The target is the nucleoid-associated protein L21SP2_3498, or possibly one domain of it.

Target sequence: MNPMDLLKNFGNIQEKLKESQEKMKSIRVTGSAGGDMVRVELSGDMAITGITISPEAVDPDDIDMLQDLIRAAHADALTKIREKLSEEMGSLTGGMDIPPGFMG

Its binding site is mostly helical and rich in methionine, leucine and phenylalanine, with polar and charged residues among them. The starting minibinder lays two helices against this surface.

Starting binder: MSELKRMMANLYGAIARLLRRILRMLKRRYKNGDKSVKDYIKLAKKNIRSMEKFSKKQLAEIPN

Co-folded model of the target and the binder:
């Protein structure tokens, strides 16, 4: 009986998946490095939507340091966005009553 | 990177695989004389096509 119920309700599942994907695209996180000297904002589709650089991070005699801080802030943002996307995906699949063995 | 699109493609694919298992069960019932599942067979085929289409669409939208 559960297989037949899944088939009967499939149109609603498709709409929920589409809506959740759009919601996940709009999720934003901020990663930082150097005590907030550099911040990188990412959206759920992995786009950089902003970079904030404190003047304290800019040393004309050491541009490598700024580049390292940007890479570190971006890596921090990547960790955070992956965590948020995984949480949202878990909520989405849990709400759809899909057996866990089919998720992998 | 296009991690969200990959995650969604995998989910659509997993749903399609589940539906194909259901479709095999329904086809077996139909072959064995249970004609009442004919409309469910049609519905399963339609939903499989949708899920596979959406999965392929997600992957095609990933930049190289």
């Amino acid at each position: 009986m559960n297989p037949m119920d899944l088939l009967k309700n499939f149109g609603n599942i498709q709409e929920k998946l589409k809506e959740s994907q759009e919601k996940m695209k709009s999720i934003r996180v901020t990663g930082s490095a150097g005590g907030d000297m550099v911040r990188v904002e990412l959206s759920g589709d992995m786009a950089i939507t902003g970079i904030t650089i404190s003047p304290e991070a800019v040393d004309p005699d050491d541009i490598d340091m700024l580049q390292d801080l940007i890479r570190a802030a971006h890596a921090d943002a990547l960790t955070k966005i992956r965590e948020k996307l995984s949480e949202e995906m878990g909520s989405l699949t849990g709400g759809m009553d899909i057996p866990p063995g089919f998720m992998g | 990177m296009s991690e969200l699109k990959r995650m969604m493609a995998n989910l659509y694919g997993a749903i399609a695989r589940l539906l194909r298992r259901i479709l095999r069960m329904l086809k077996r019932r139909y072959k064995n004389g249970d004609k009442s599942v004919k409309d469910y067979i049609k519905l399963a085929k339609k939903n499989i096509r949708s899920m596979e289409k959406f999965s392929k669409k997600q992957l095609a939208e990933i930049p190289n």

All structures and outcomes here are computed from models of the complex, and none is measured. Each round makes one mutation in the parent, the best design so far.

## Round 1: position 3

Binder Glu3, in the first helix, touches target Met46 and forms a salt bridge with target Arg82. Should I worry about changing glutamate 3 to isoleucine?

Result: No, binding is predicted to improve, and this variant becomes the parent. Ile3 gives up the salt bridge but still touches both residues. A hydrophobic side chain probably suits the methionine and the arginine's carbon stem better.

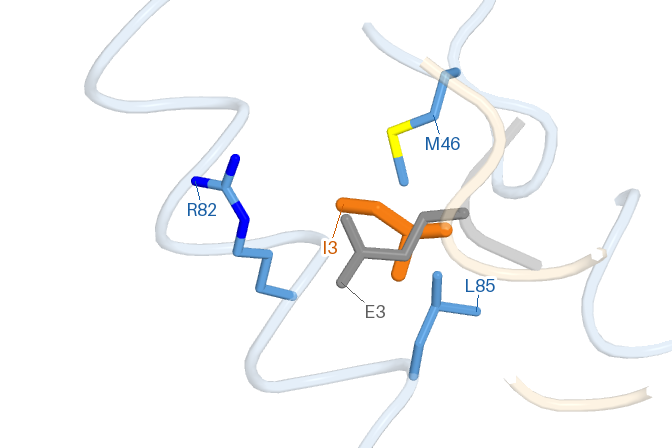
Glutamate 3 (gray) to isoleucine (orange), with target Met46, Arg82 and Leu85 in blue. In every panel, a dashed line is a polar contact in that particular model; the text follows the consensus of the predictions, so the two can differ.

## Round 2: position 52

Binder Glu52, in the second helix, has no lasting target contact. Does changing glutamate 52 to lysine give tighter binding than the parent's?

Result: No, predicted binding is about as tight, so the parent stays. Lysine also fails to engage the target, which may be why reversing the charge matters little.

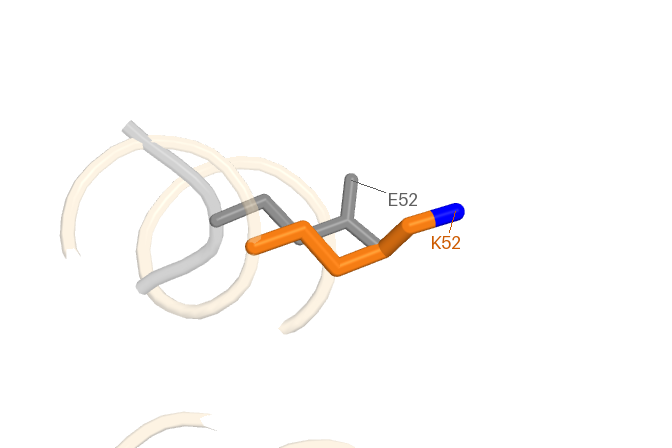
Glutamate 52 to lysine, with no target residue near enough to draw.

## Round 3: position 7

Binder Met7, in the first helix, rests against target Leu85 and Met89. Would ordering methionine 7 to glutamine give me a better binder?

Result: No, a far worse one is predicted, and the parent stays. The variant cannot be placed reliably on the target, so its contacts are unknown. A polar amide probably fares badly against these hydrophobic neighbours.

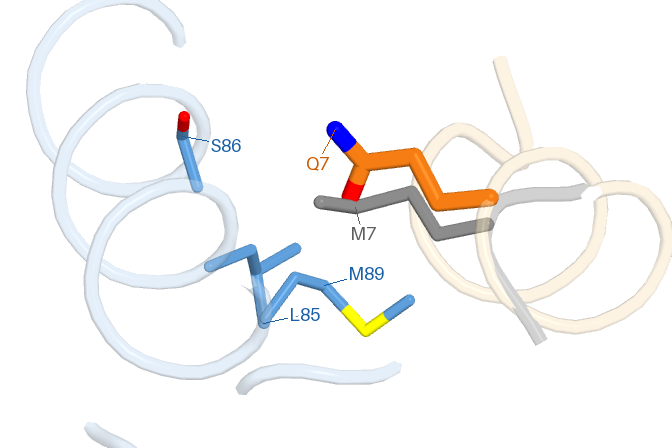
Methionine 7 to glutamine, with target Leu85, Ser86 and Met89.

## Round 4: position 44

Binder Ala44, in the second helix, touches target Leu7. Would dropping alanine 44 to tryptophan mean missing a better binder?

Result: No, drop it; predicted binding declines sharply. No trustworthy bound arrangement emerges. The likely reason is that the bulky ring cannot fit where a methyl group meets the target.

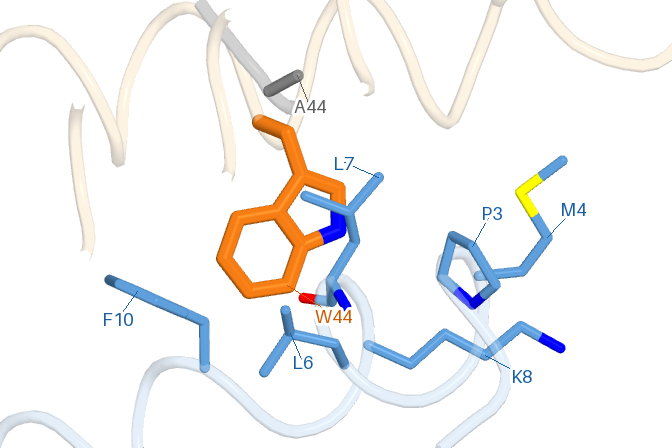
Alanine 44 to tryptophan, overlaid on the parent's pose, with target Leu7 and its neighbours.

## Round 5: position 16

Binder Ala16, in the first helix, makes no consistent target contact. Does changing alanine 16 to leucine hurt or help?

Result: It helps greatly in the prediction, and the new parent carries both Ile3 and Leu16. The leucine itself stays off the target. Elsewhere, binder Tyr12 gains a hydrogen bond to target Gln21, and binder Ile15 and Ile22 reach target Leu17 and Leu7, respectively. Binder Leu11 loses target Thr93, and binder Gln58 loses a hydrogen bond to target Gln21. Leucine may steady the binder's own helices, though the contacts alone do not explain so large a gain.

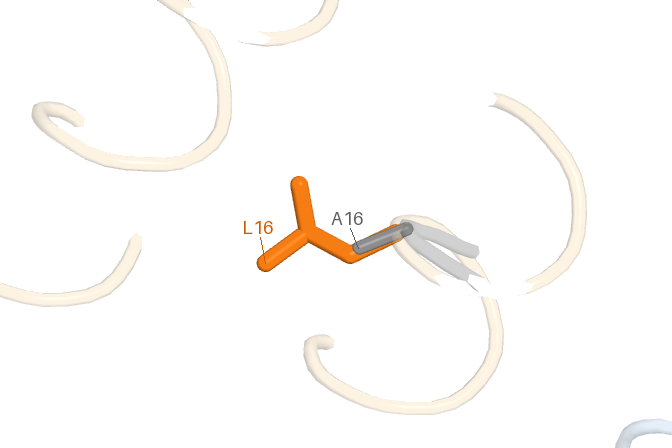
Alanine 16 to leucine, with no target residue near enough to draw.

## Round 6: position 15

Binder Ile15, in the first helix, nestles among target Phe10, Leu17, Met96 and Ile98. Should I worry about changing isoleucine 15 to leucine?

Result: No, predicted binding is left about the same, and the parent stays. Leu15 keeps only target Leu17 and Met96, while binder Ala14 and Arg17 lose target Phe102. Similar hydrophobic bulk seems sufficient despite the different branching.

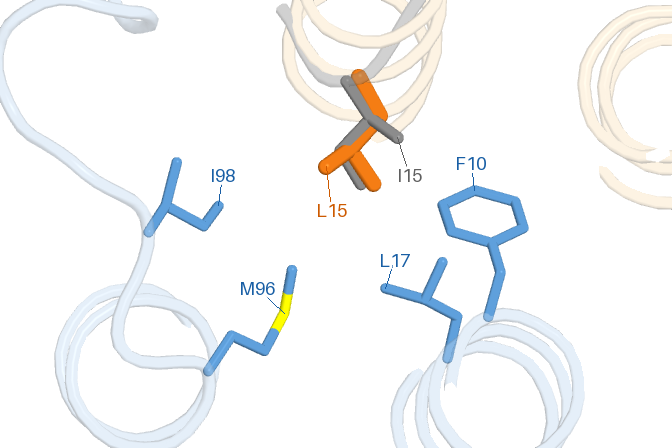
Isoleucine 15 to leucine, with target Phe10, Leu17, Met96 and Ile98.

## Round 7: position 29

Binder Arg29, late in the first helix, just grazes target Met4. Does changing arginine 29 to lysine tighten binding?

Result: No, modelled binding is about as tight, so arginine stays. Lysine keeps the positive charge and loses a contact that was probably worth little.

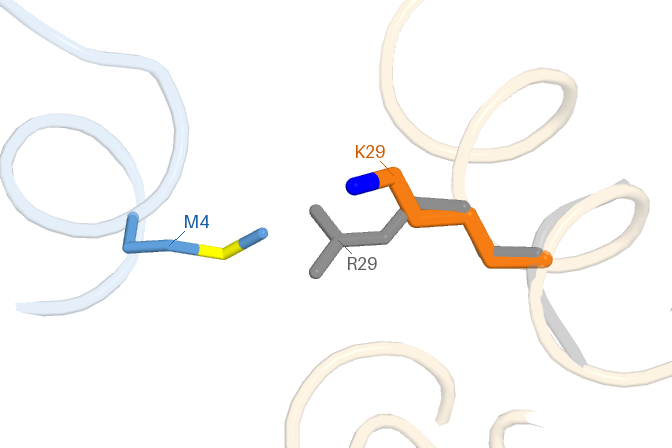
Arginine 29 to lysine, with target Met4.

## Round 8: position 40

Binder Tyr40, in the second helix, lies against target Met4, Leu7 and Lys8. Would ordering tyrosine 40 to tryptophan give me a better binder?

Result: No, an equivalent one is expected, and tyrosine stays. Trp40 touches the same residues, though binder Leu43 loses target Lys8. Either aromatic ring appears to cover this patch.

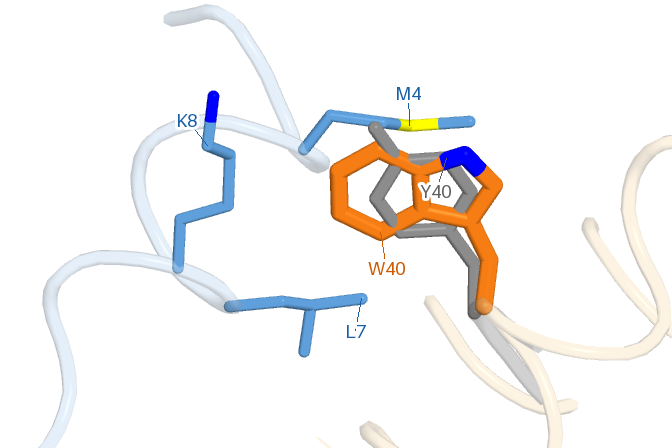
Tyrosine 40 to tryptophan, with target Met4, Leu7 and Lys8.

## Round 9: position 51

Binder Met51, in the second helix, leans on target Phe10. Would leaving out methionine 51 to lysine mean missing a better binder?

Result: No, leave it out; computed binding is far worse. The model finds no dependable placement for this variant. Burying a charge against the phenylalanine ring is probably costly.

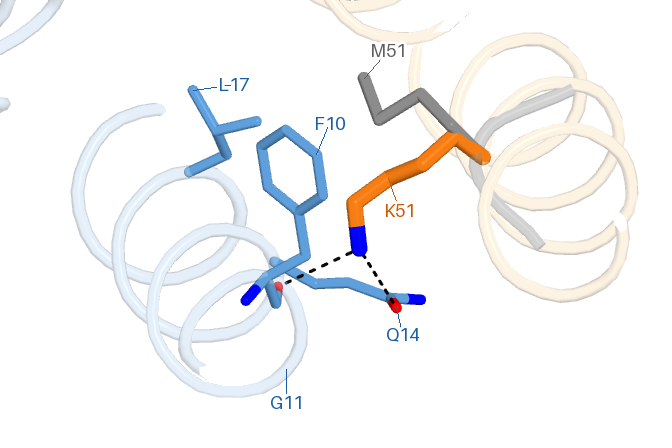
Methionine 51 to lysine, with target Phe10, Gly11, Gln14 and Leu17.

## Round 10: position 26

Binder Leu26, in the first helix, touches target Met4. Does changing leucine 26 to phenylalanine hurt or help?

Result: Neither, by prediction, so leucine stays. The ring keeps target Met4 and adds Pro3 and Leu7, but leucine may already supply the hydrophobic cover needed here.

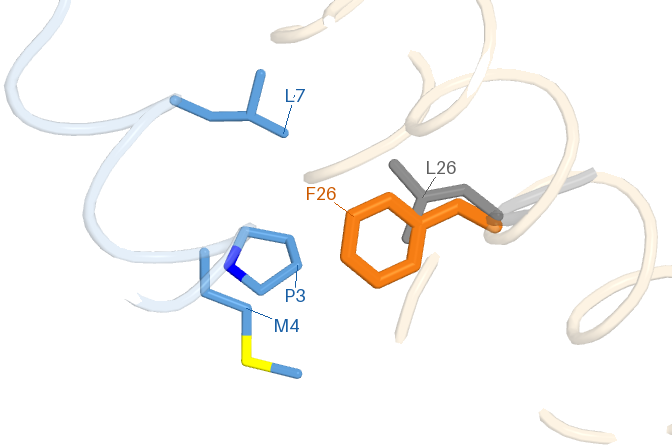
Leucine 26 to phenylalanine, with target Pro3, Met4 and Leu7.

## Round 11: position 51

Binder Met51 still sits against target Phe10. Is changing methionine 51 to phenylalanine cause for worry?

Result: No, predicted binding hardly moves, and methionine stays. Phe51 touches target Phe10, Gln14 and Leu17. Together with the lysine result, this suggests that hydrophobic character matters more here than exact shape.

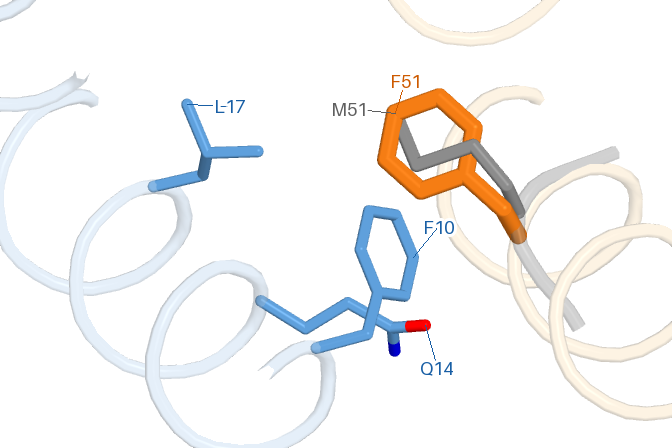
Methionine 51 to phenylalanine, with target Phe10, Gln14 and Leu17.

## Round 12: position 61

Binder Glu61, ending the second helix, lies near the like-charged target Glu22 and makes a backbone hydrogen bond with target Lys25. Does changing glutamate 61 to aspartate tighten binding?

Result: No, it is predicted to be about as tight, and the parent stays. Asp61 keeps the hydrogen bond and adds a salt bridge to target Lys25, but remains near Glu22. Surrounding water may weaken both attraction and repulsion here.

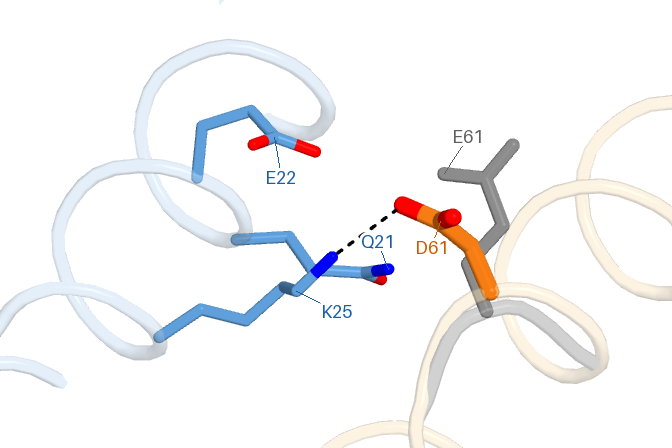
Glutamate 61 to aspartate, with target Gln21, Glu22 and Lys25.

## Round 13: position 61

Binder Glu61 remains near target Glu22 and hydrogen-bonded to target Lys25. Would ordering glutamate 61 to valine give me a better binder?

Result: No, a comparable one is predicted, so glutamate stays. Valine removes the repulsion and keeps the backbone hydrogen bond, suggesting that side-chain charge counts for little here.

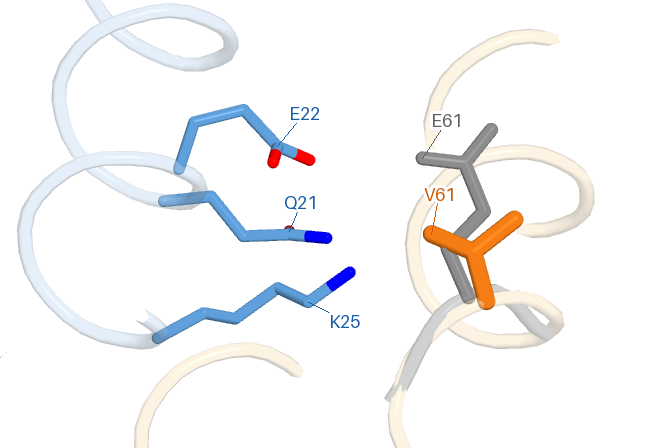
Glutamate 61 to valine, with target Gln21, Glu22 and Lys25.

## Round 14: position 21

Binder Arg21, in the first helix, lies along target Phe102. Would skipping arginine 21 to leucine mean missing a better binder?

Result: No, it is expected to bind about the same, and arginine stays. Leu21 still touches target Phe102, while binder Met25 loses target Pro3. Leucine probably stands in for arginine's carbon stem.

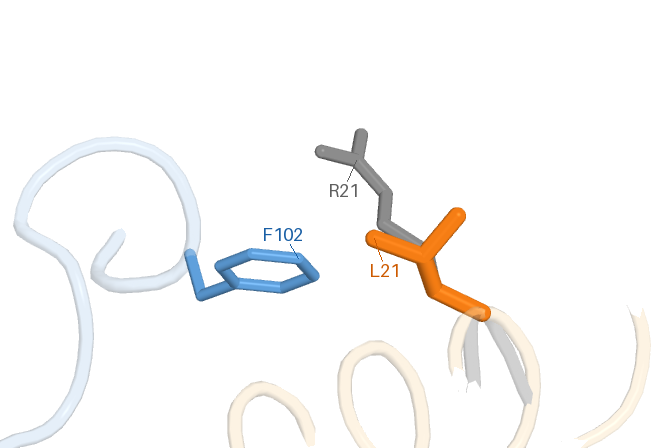
Arginine 21 to leucine, with target Phe102.

## Round 15: position 14

Binder Ala14, in the first helix, meets target Phe102 and Met103. Does changing alanine 14 to arginine hurt or help?

Result: Neither, in the model, so alanine stays. Arg14 only brushes target Thr93. Binder Leu11 loses target Leu17 and Met103, and binder Arg17 loses target Phe102. The contacts do not explain why these losses cost so little.

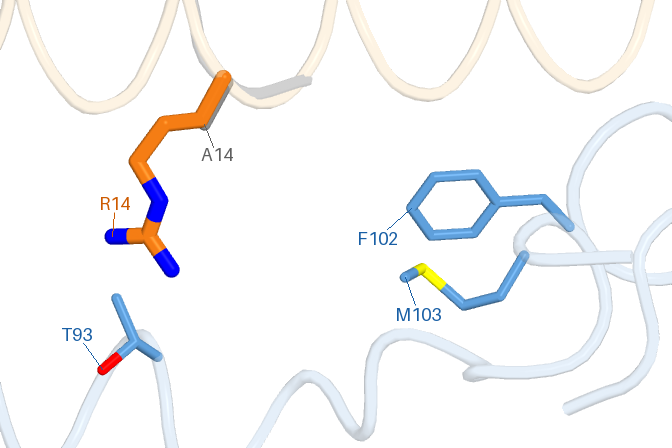
Alanine 14 to arginine, with target Thr93, Phe102 and Met103.

## Round 16: position 25

Binder Met25, in the first helix, touches target Pro3. Should I worry about changing methionine 25 to phenylalanine?

Result: No, predicted binding is largely unchanged, and methionine stays. Phe25 finds no lasting target contact, binder Leu11 loses target Leu17, and binder Ala14 and Arg17 lose target Phe102. These contacts appear dispensable.

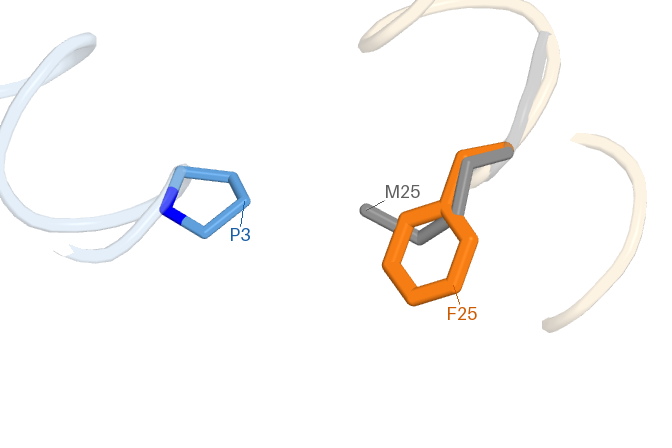
Methionine 25 to phenylalanine, with target Pro3.

## Round 17: position 14

Binder Ala14 still touches target Phe102 and Met103. Does changing alanine 14 to aspartate tighten binding?

Result: No, computed binding is about as tight, and the parent stays. Asp14 keeps only target Met103. With either charge tolerated, this end of the target may be flexible enough to adjust.

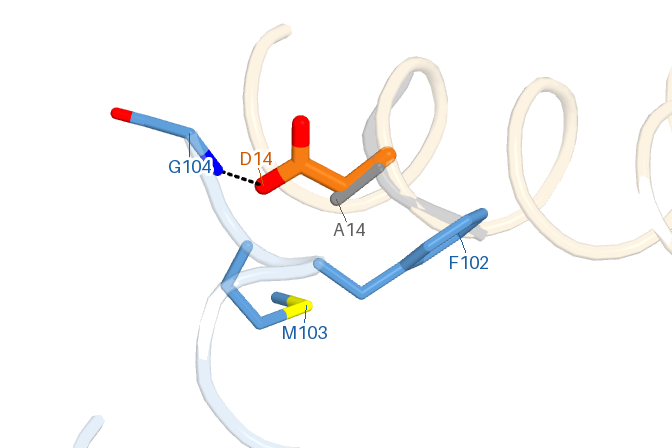
Alanine 14 to aspartate, with target Phe102, Met103 and Gly104.

## The design and its interface

The best design comes from round 5 and combines glutamate 3 to isoleucine with alanine 16 to leucine. It is predicted to bind far better than the start, with a confidently modelled interface.

Final binder: MSILKRMMANLYGAILRLLRRILRMLKRRYKNGDKSVKDYIKLAKKNIRSMEKFSKKQLAEIPN

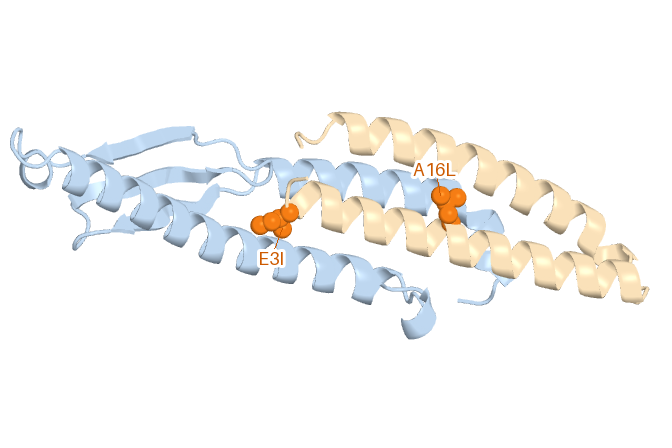
The final complex, with the target pale blue, the binder pale orange and the mutated side chains as orange spheres.

What does this target want from a binder? The predictions favor a long hydrophobic face. On the binder's first helix, Ile3 meets target Met46 and Arg82, Met7 meets target Leu85 and Met89, and isoleucine or leucine at 15 meets target Leu17 and Met96. Binder Leu4, Leu11, Leu18 and Ile22 extend that face but are untested. Leucine is strongly favored over alanine at binder position 16, probably as internal support.

On the binder's second helix, the predictions favor an aromatic ring at 40, a small residue at 44 against target Leu7, and methionine or phenylalanine at 51 against target Phe10. They argue against polarity at 7, great bulk at 44 and positive charge at 51. The mutations tried at binder positions 14, 21, 25, 26, 29, 52 and 61 leave predicted binding about the same, even when they add contacts.